Mutating a nanobody against an ABM domain protein

The nanobody in this study covered a helical stretch, the loop after it and an adjoining strand on its target, an ABM domain-containing protein from Alphaproteobacteria. This surface offered hydrophobic side chains, charged residues and exposed backbone groups.

Target sequence: MAIMMISDVAGQSVEGYERVLETVQPHYADAQGFLMHSAHATEGGWRIVEVWESREDAGRFFAQHVAPNLPKGIQPKARFESLHTLVRR

Starting nanobody: QVQLQESGGGLVQAGGSLRLSCAASGRTISDFSLGWFRQAPGKEREFVATIFGEKGITYYTDSVKGRFTISRDNAKNTVYLQMNSLKPDDTAVYYCAAFEFNLGEEDFNFAGDYWGQGTQVTVSS

Structure prediction before any mutation:
């Protein structure tokens, strides 16, 4: 059952997000369990919403590719929600 | 706070082997997910290998699978990268990293990362 990961990245800027995405984006095609990545600005920073087949898959990708490329002092906090339904094009 | 110090780099002929070590001090490596990364001149730093969780589950980038082995020794507070069948494309500065990453049932937190200074590996043809 797929899960939604909602990550609030306090203090992140559009430039910081785009720099991380530039580095990480090529790895999504080979990421086990990856389904979707989306993101938008918030008043306090940046919000990431992703869909993965499991929380373990999301955690693995974060440790391998995201954590090493975050701007100094940026500490994402995320929660997981189980998806009842996922419809994709 | 954890300090990481790599060692074991050097010059080696293609087909040769090296073993990198990463000695940790200040905190025990059991508190972290641990990994090796590398950066070749003019390229971005890339993931090589990680050892994750209490059971020591390992992951490798495709180009090193079957040739490199990450391991750890909690008693010595040290992480290793055994590199066999080295190729010129493996030439890079190799970094050890520790990630304070907490994956829970309902959430996760990333509290920070710690990096070594790097050790040069040069593979000649």
């Amino acid at each position: 059952m797929a899960i939604m990961m909602i990550s609030d990245v306090a203090g992140q800027s559009v430039e910081g997000y785009e720099r991380v995405l530039e580095t990480v984006q090529p790895h999504y095609a080979d990421a086990q369990g990856f389904l979707m990545h989306s993101a938008h600005a918030t008043e306090g920073g940046w919000r990431i919403v992703e869909v993965w087949e499991s929380r373990e898959d999301a955690g693995r990708f974060f440790a391998q590719h995201v954590a090493p490329n975050l701007p100094k002092g940026i500490q994402p906090k995320a929660r997981f929600e189980s998806l009842h339904t996922l419809v994709r094009r | 706070q954890v300090q990481l110090q790599e060692s074991g780099g050097g010059l080696v002929q293609a087909g040769g082997s090296l073993r990198l070590s990463c000695a940790a001090s200040g905190r025990t490596i059991s508190d972290f997910s641990l990994g090796w990364f590398r950066q070749a001149p003019g390229k971005e730093r890339e993931f090589v290998a990680t050892i994750f969780g209490e059971k020591g589950i390992t992951y490798y980038t495709d180009s090193v699978k079957g040739r490199f082995t990450i391991s750890r020794d909690n008693a010595k507070n040290t992480v290793y990268l055994q590199m066999n069948s080295l190729k010129p494309d493996d030439t890079a500065v190799y970094y050890c990293a520790a990630f304070e990453f907490n994956l829970g049932e309902e959430d996760f937190n990333f509290a920070g990362d710690y990096w070594g200074q790097g050790t040069q590996v040069t593979v000649s043809s």

Every structure, and every gain, loss or lack of change described here, was estimated by computation rather than measured. Residues are numbered sequentially along each chain, without an antibody numbering scheme.

At the start, the nanobody's third binding loop, CDR3, supplied most contacts, reaching from the target's helix to its strand. Tyr59 of CDR2 met target Arg60, while framework residues Phe37, Arg45 and Trp115 gathered around target Pro68. Each round mutated the running best, initially this starting nanobody.

Round 1 put tryptophan in place of Phe99, a CDR3 residue resting against target Ala67 and Pro68. The mutation was computed to be strongly unfavorable and was discarded. No reliable binding arrangement emerged, perhaps because the larger ring did not fit the available space.

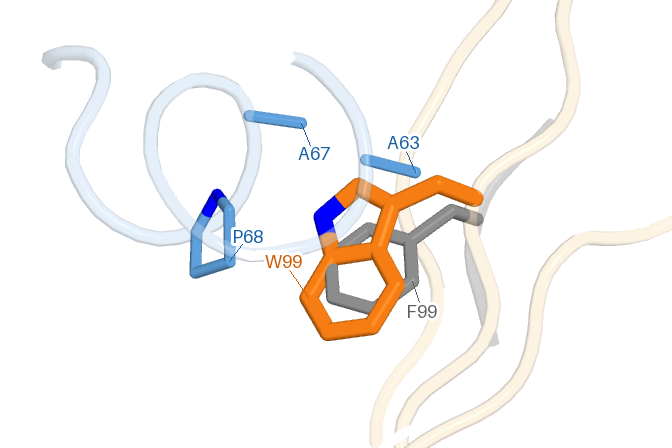
Tryptophan in place of Phe99 near target Ala63, Ala67 and Pro68, with the old side chain gray, the new one orange and target residues blue. Each close-up shows one of several predicted models, with close polar atoms joined by dashes; the discussion ignores those that don't recur across predictions.

Round 2 tried methionine in place of Glu106 in CDR3, whose backbone hydrogen-bonded to that of target Phe80. The computed effect was neutral, so the running best stood. The bond persisted, although nanobody Trp115 lost contact with target Pro68. A bond between backbones needs no particular side chain, which may explain the tolerance.

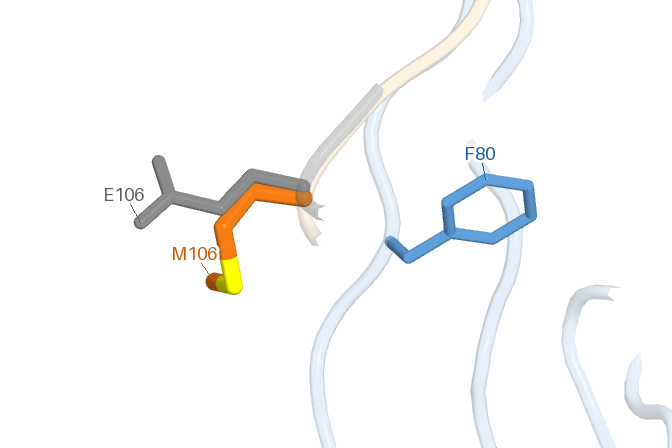
Methionine in place of Glu106, beside target Phe80.

In round 3, methionine went in place of Phe110. This CDR3 residue lay against target Phe62, Ala67, Leu70 and Pro76, and shared a backbone hydrogen bond with Pro76. Computed to be unfavorable, the mutation was dropped. The nanobody's placement became uncertain, suggesting that a flexible chain filled this hydrophobic patch less well than a broad ring.

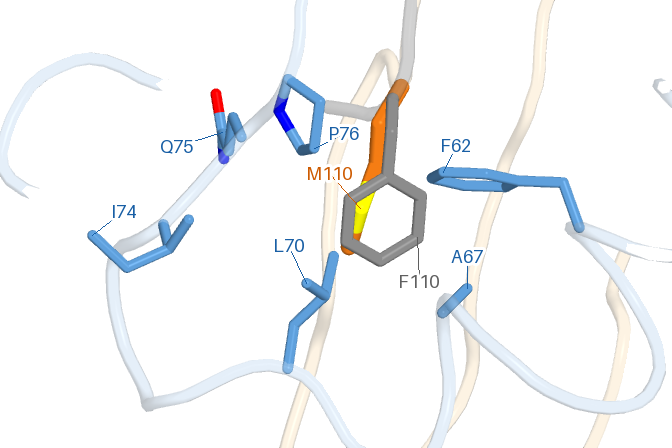
Methionine in place of Phe110, among target Phe62, Ala67, Leu70 and Pro76.

Round 4 combined phenylalanine in place of Glu106 with glutamine in place of Phe108, also in CDR3. Glu106 held the backbone bond to target Phe80, while Phe108 touched target Met5, Phe62, Ala78 and Phe80 and bonded to the Ala78 backbone. The pair was computed to be highly unfavorable and was rejected. It gave no dependable complex. A polar amide among hydrophobic residues was a plausible cause, though the mutations were not tested separately.

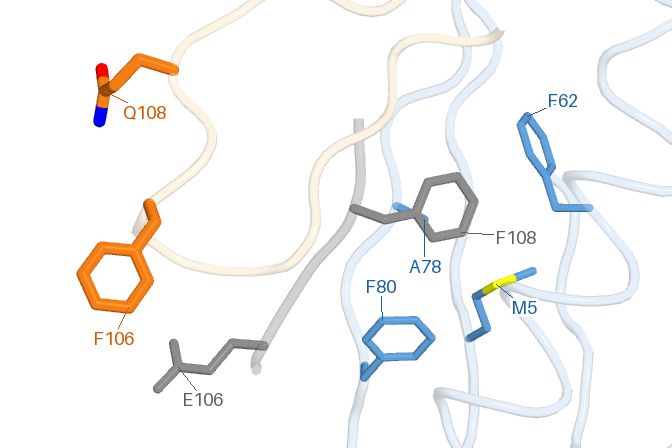
Phenylalanine in place of Glu106 and glutamine in place of Phe108, overlaid on the earlier pose near target Met5, Phe62, Ala78 and Phe80.

Round 5 placed asparagine in place of Gly104, a CDR3 residue that grazed target Arg55 and Phe80, and leucine in place of Phe110, on the patch around target Leu70. Together they were computed to be unfavorable, and neither was kept. The binding geometry was unresolved. Losing the ring may have hurt again, but so might losing glycine's backbone freedom.

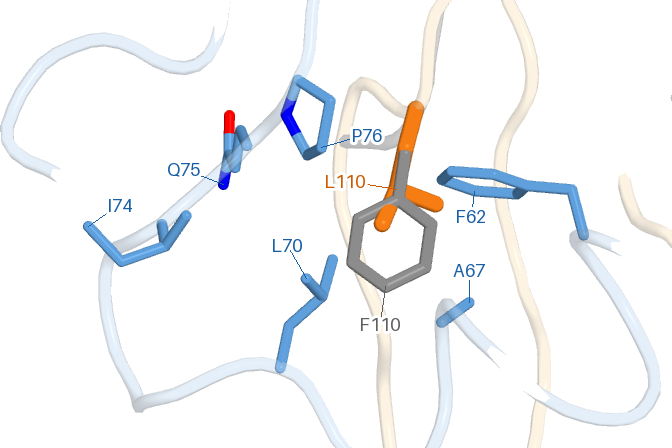
Leucine in place of Phe110, near target Phe62, Ala67, Leu70 and Pro76.

Round 6 tested asparagine in place of Phe110, at that same patch. This was computed to be strongly unfavorable and was set aside. The nanobody could not be positioned reliably. Asparagine is both small and polar, which probably explains why it fared worse than methionine.

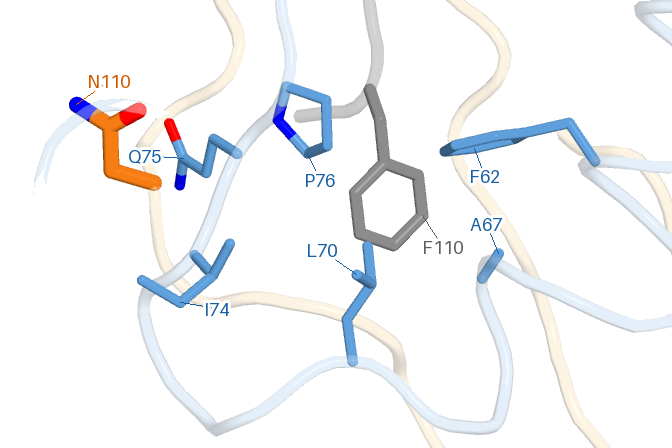
Asparagine in place of Phe110, overlaid on the earlier pose near target Phe62, Ala67, Leu70 and Pro76.

Round 7 introduced lysine in place of Ile57, a CDR2 residue without lasting contact with the target. The mutation was computed to be favorable and entered the running best. Lysine made no consistent contact in this model either, although nanobody Phe52 now met target Ala63. The contacts did not clearly explain the gain.

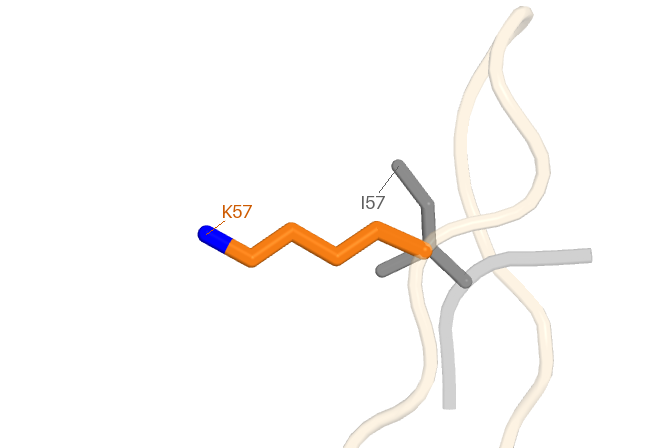
Lysine in place of Ile57, with no target residue near enough to draw.

Round 8 put serine in place of Phe108, whose ring lay among target Met5, Phe62, Ala78 and Phe80. The result was computed to be very unfavorable, and phenylalanine stayed. No trustworthy arrangement was found. A small hydroxyl side chain presumably left this hydrophobic surface poorly covered.

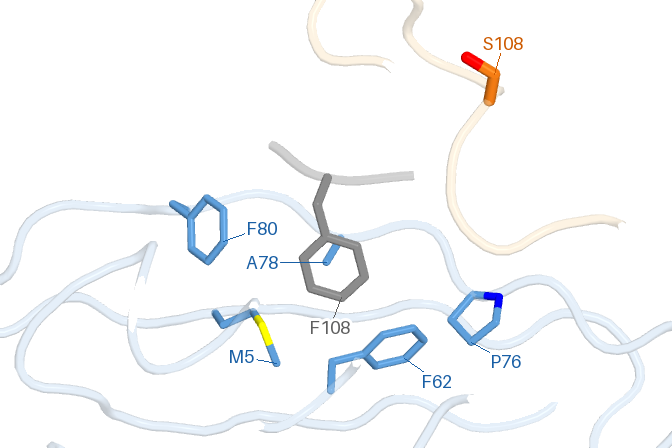
Serine in place of Phe108, overlaid on the earlier pose near target Met5, Phe62, Ala78 and Phe80.

In round 9, aspartate went in place of Glu106, the backbone partner of target Phe80. It was computed to make little difference and was not adopted. The backbone bond survived the shortening, again suggesting that the side chain mattered little.

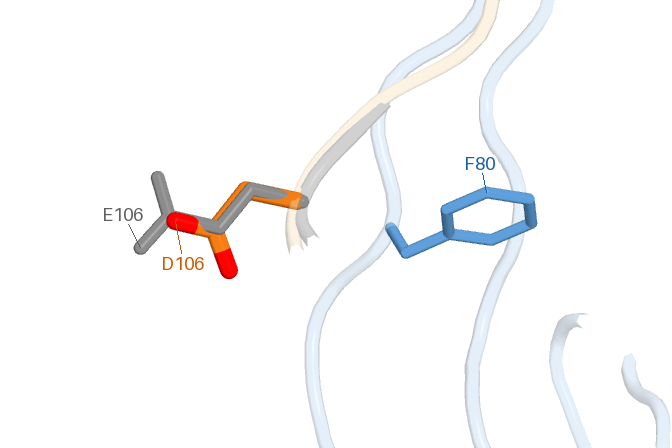
Aspartate in place of Glu106, beside target Phe80.

Round 10 tried asparagine in place of Asp113, a CDR3 residue in only faint contact with target Ala67 and Pro68. Computed to be favorable, it was carried forward. Asparagine hydrogen-bonded to the backbone of target Ala67 and Leu70. Relative to the previous running best, nanobody Phe101 gained contact with target Ala63, and nanobody Phe47 lost contact with target His65. Removing a negative charge near backbone carbonyls may have mattered more than the new bonds themselves.

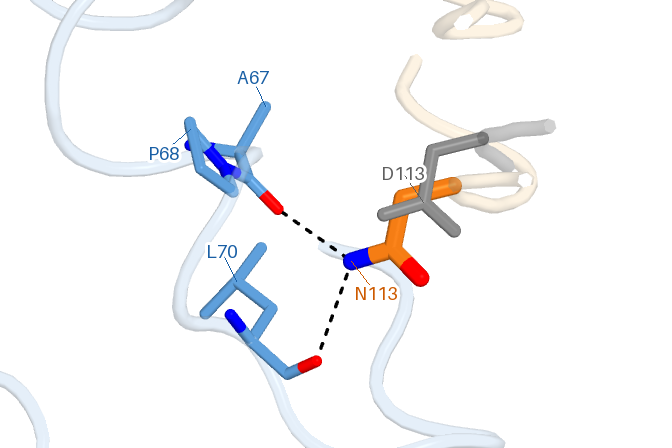
Asparagine in place of Asp113, near target Ala67, Pro68 and Leu70.

Round 11 paired glutamate in place of Gly104, whose backbone by then bonded to target Arg55, with valine in place of Asn109, a CDR3 residue brushing target Pro76 and Lys77. The combination was computed to be unfavorable and was dropped. Valine rested against Lys77, but glutamate hardly reached Arg55, which bonded instead to the backbone of nanobody Leu103 and Glu105. Nanobody Phe101 also left target Gly59. Replacing glycine may have distorted the loop, though either mutation could have been responsible.

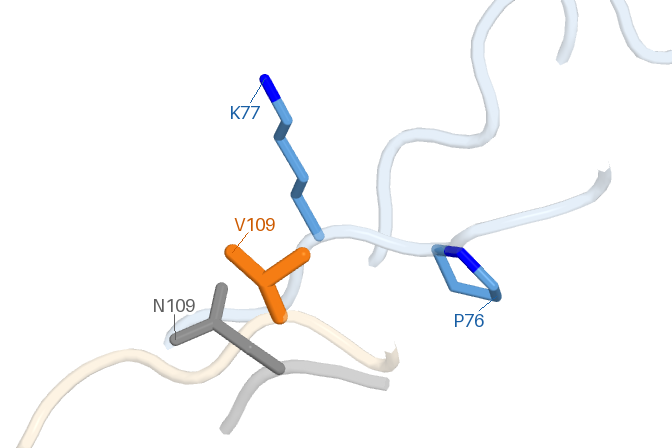
Valine in place of Asn109, beside target Pro76 and Lys77.

Round 12 put methionine in place of Phe108, against target Met5, Phe62, Ala78 and Phe80. This mutation was computed to be favorable and joined the running best. Methionine kept the packing with Met5, Phe62 and Phe80 and the backbone bond to Ala78. Nanobody Asn109 settled against target Lys77, while nanobody Phe101 lost target Gly59. The site apparently needed hydrophobic bulk, and a flexible chain may have fitted it better than a ring.

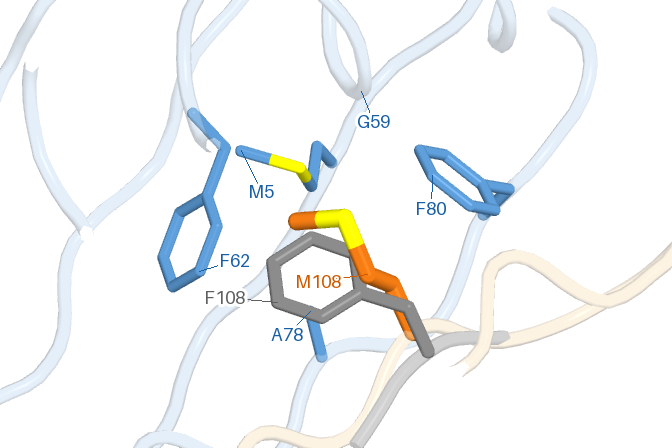
Methionine in place of Phe108, among target Met5, Gly59, Phe62, Ala78 and Phe80.

Round 13 tested leucine in place of Glu54, a CDR2 residue with no persistent partner on the target. The effect was computed to be neutral, leaving the running best unchanged. Leucine found no partner either, so the position probably lay outside the working interface.

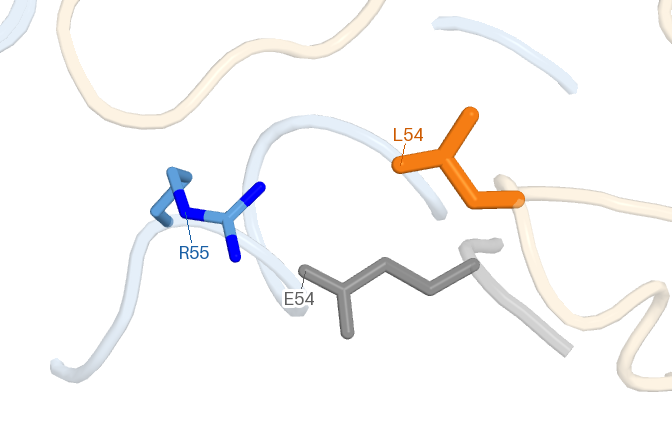
Leucine in place of Glu54, with target Arg55.

In round 14, tyrosine went in place of Phe99, next to target Ala67 and Pro68. The added hydroxyl was computed to be strongly unfavorable, and the mutation was discarded. Yet tyrosine kept both contacts, touched target Ala63 and hydrogen-bonded to its backbone. These contacts did not account for the loss; crowding or the cost of burying a polar group might have.

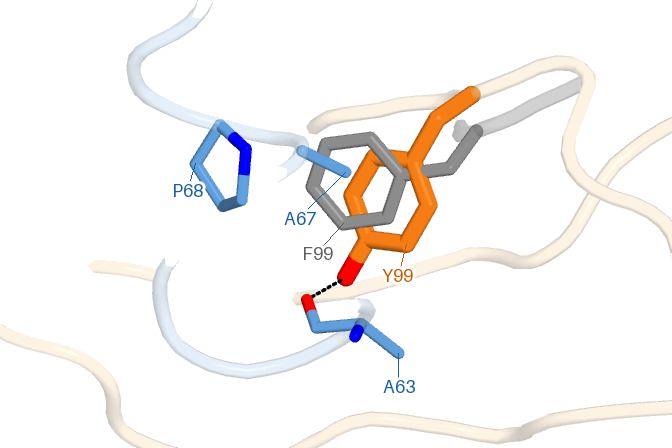
Tyrosine in place of Phe99, near target Ala63, Ala67 and Pro68.

Round 15 combined leucine in place of Phe99, on target Ala67 and Pro68, with aspartate in place of Glu106, bonded to the backbone of target Phe80. The pair was computed to be favorable, and both were retained. Leucine touched target Ala63 as well as Ala67 and Pro68, and aspartate kept the backbone bond. Since aspartate alone had been neutral in an earlier design, leucine was the likelier contributor, perhaps by fitting a tight space.

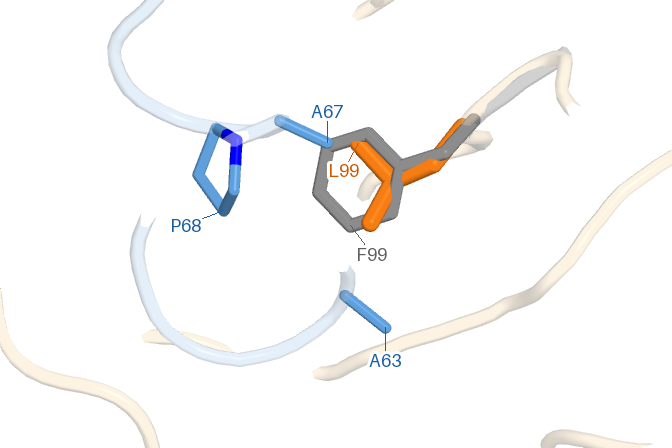
Leucine in place of Phe99, near target Ala63, Ala67 and Pro68.

Round 16 changed CDR3 with phenylalanine in place of Leu103 and threonine in place of Asp107. Leu103 had leaned on target Arg55, Gly59 and Phe80, while Asp107 only skimmed target Ala78, Arg79 and Phe80. Computed to be favorable, this variant became the running best. Phenylalanine merely grazed Arg55, whereas threonine lay against Arg79 and bonded to Arg55 through its backbone. Nanobody Met108 gained target Gly59, and nanobody Leu99 lost target Pro68. The loop may have settled better along the strand, but neither mutation could be credited alone.

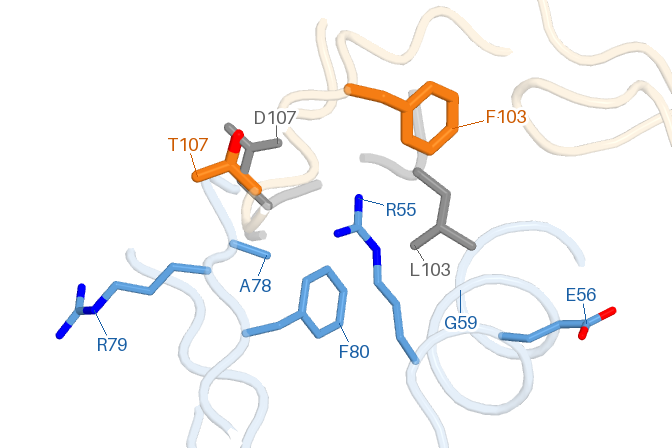
Phenylalanine in place of Leu103 and threonine in place of Asp107, near target Arg55, Gly59, Arg79 and Phe80.

Round 17 tried histidine in place of Lys57, which by this stage formed a salt bridge with target Glu56. Essentially no change was computed, and lysine stayed. Histidine made only marginal contact with Glu56, implying that the salt bridge contributed little.

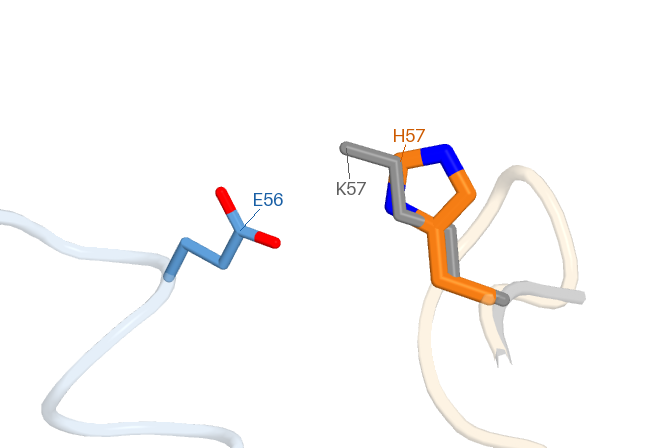
Histidine in place of Lys57, beside target Glu56.

Round 18 put leucine in place of Asn113, which hydrogen-bonded to the backbone of target Ala67 and Leu70. The mutation was computed to be neutral, so asparagine remained. Leucine traded those bonds for packing against target Ala67 and Pro68, while nanobody Leu99 lost its contact with Ala67. That two such different uncharged residues served equally suggested that shedding aspartate's charge had been the main benefit.

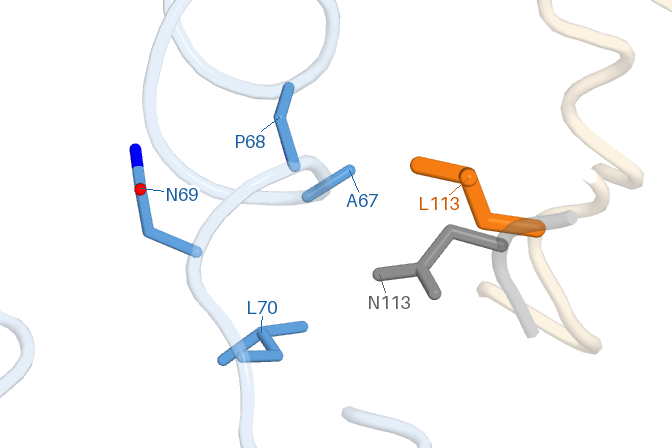
Leucine in place of Asn113, near target Ala67, Pro68, Asn69 and Leu70.

Round 19 paired phenylalanine in place of Tyr59 with isoleucine in place of Gly104. Tyr59 hydrogen-bonded to target Glu56 and lay against target Arg60, and the Gly104 backbone bonded to target Arg55. The pair was computed to be unfavorable and was rejected. Phenylalanine kept only the Arg60 contact, isoleucine had no stable partner, and nanobody Thr107 lost target Arg79. Either missing hydrogen bond, or a stiffer loop, could have contributed.

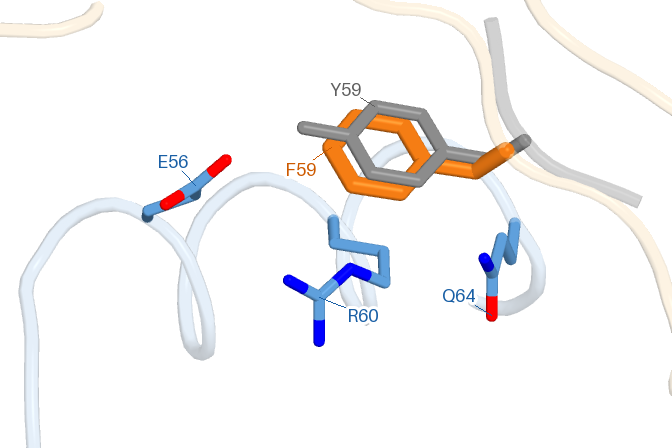
Phenylalanine in place of Tyr59, near target Glu56, Arg60 and Gln64.

The best design overall came from round 16 and carried Lys57, Leu99, Phe103, Asp106, Thr107, Met108 and Asn113. It was computed to be far more favorable than the starting nanobody, with a confidently predicted interface.

Final sequence: QVQLQESGGGLVQAGGSLRLSCAASGRTISDFSLGWFRQAPGKEREFVATIFGEKGKTYYTDSVKGRFTISRDNAKNTVYLQMNSLKPDDTAVYYCAALEFNFGEDTMNFAGNYWGQGTQVTVSS

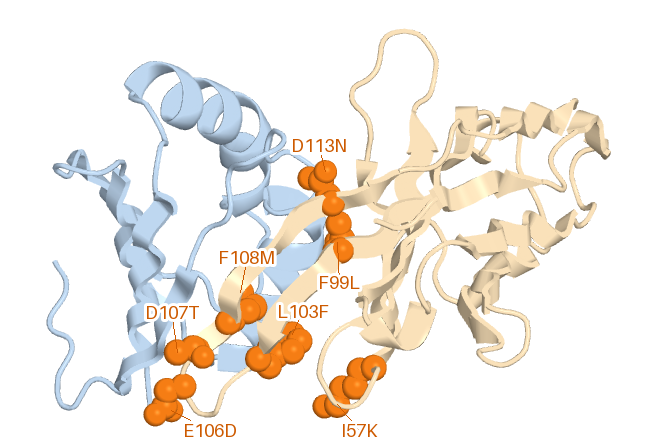
The whole final complex, with the target pale blue, the nanobody pale orange and the side chains that differ from the start as orange spheres.

Against this target, the predictions favored a binder that covered the hydrophobic surface around target Phe62 and Ala67 with closely fitted CDR3 side chains. Nanobody position 110 did best with phenylalanine, position 108 with methionine, and position 99 apparently with the compact leucine. Backbone hydrogen bonds from nanobody positions 106, 108 and 110 to target Phe80, Ala78 and Pro76 aligned the loop, while the framework enclosed target Pro68.

Around that core, the predictions preferred an uncharged residue at nanobody position 113, lysine or histidine at 57, and Phe103 together with Thr107. Positions 54 and 106 tolerated the single mutations tried. They argued against polar replacements at 108 or 110, smaller hydrophobic residues at 110, and tryptophan or tyrosine at 99. They also leaned toward keeping nanobody Gly104 and Tyr59, which bonded to target Arg55 and Glu56, although both were only ever replaced alongside another mutation.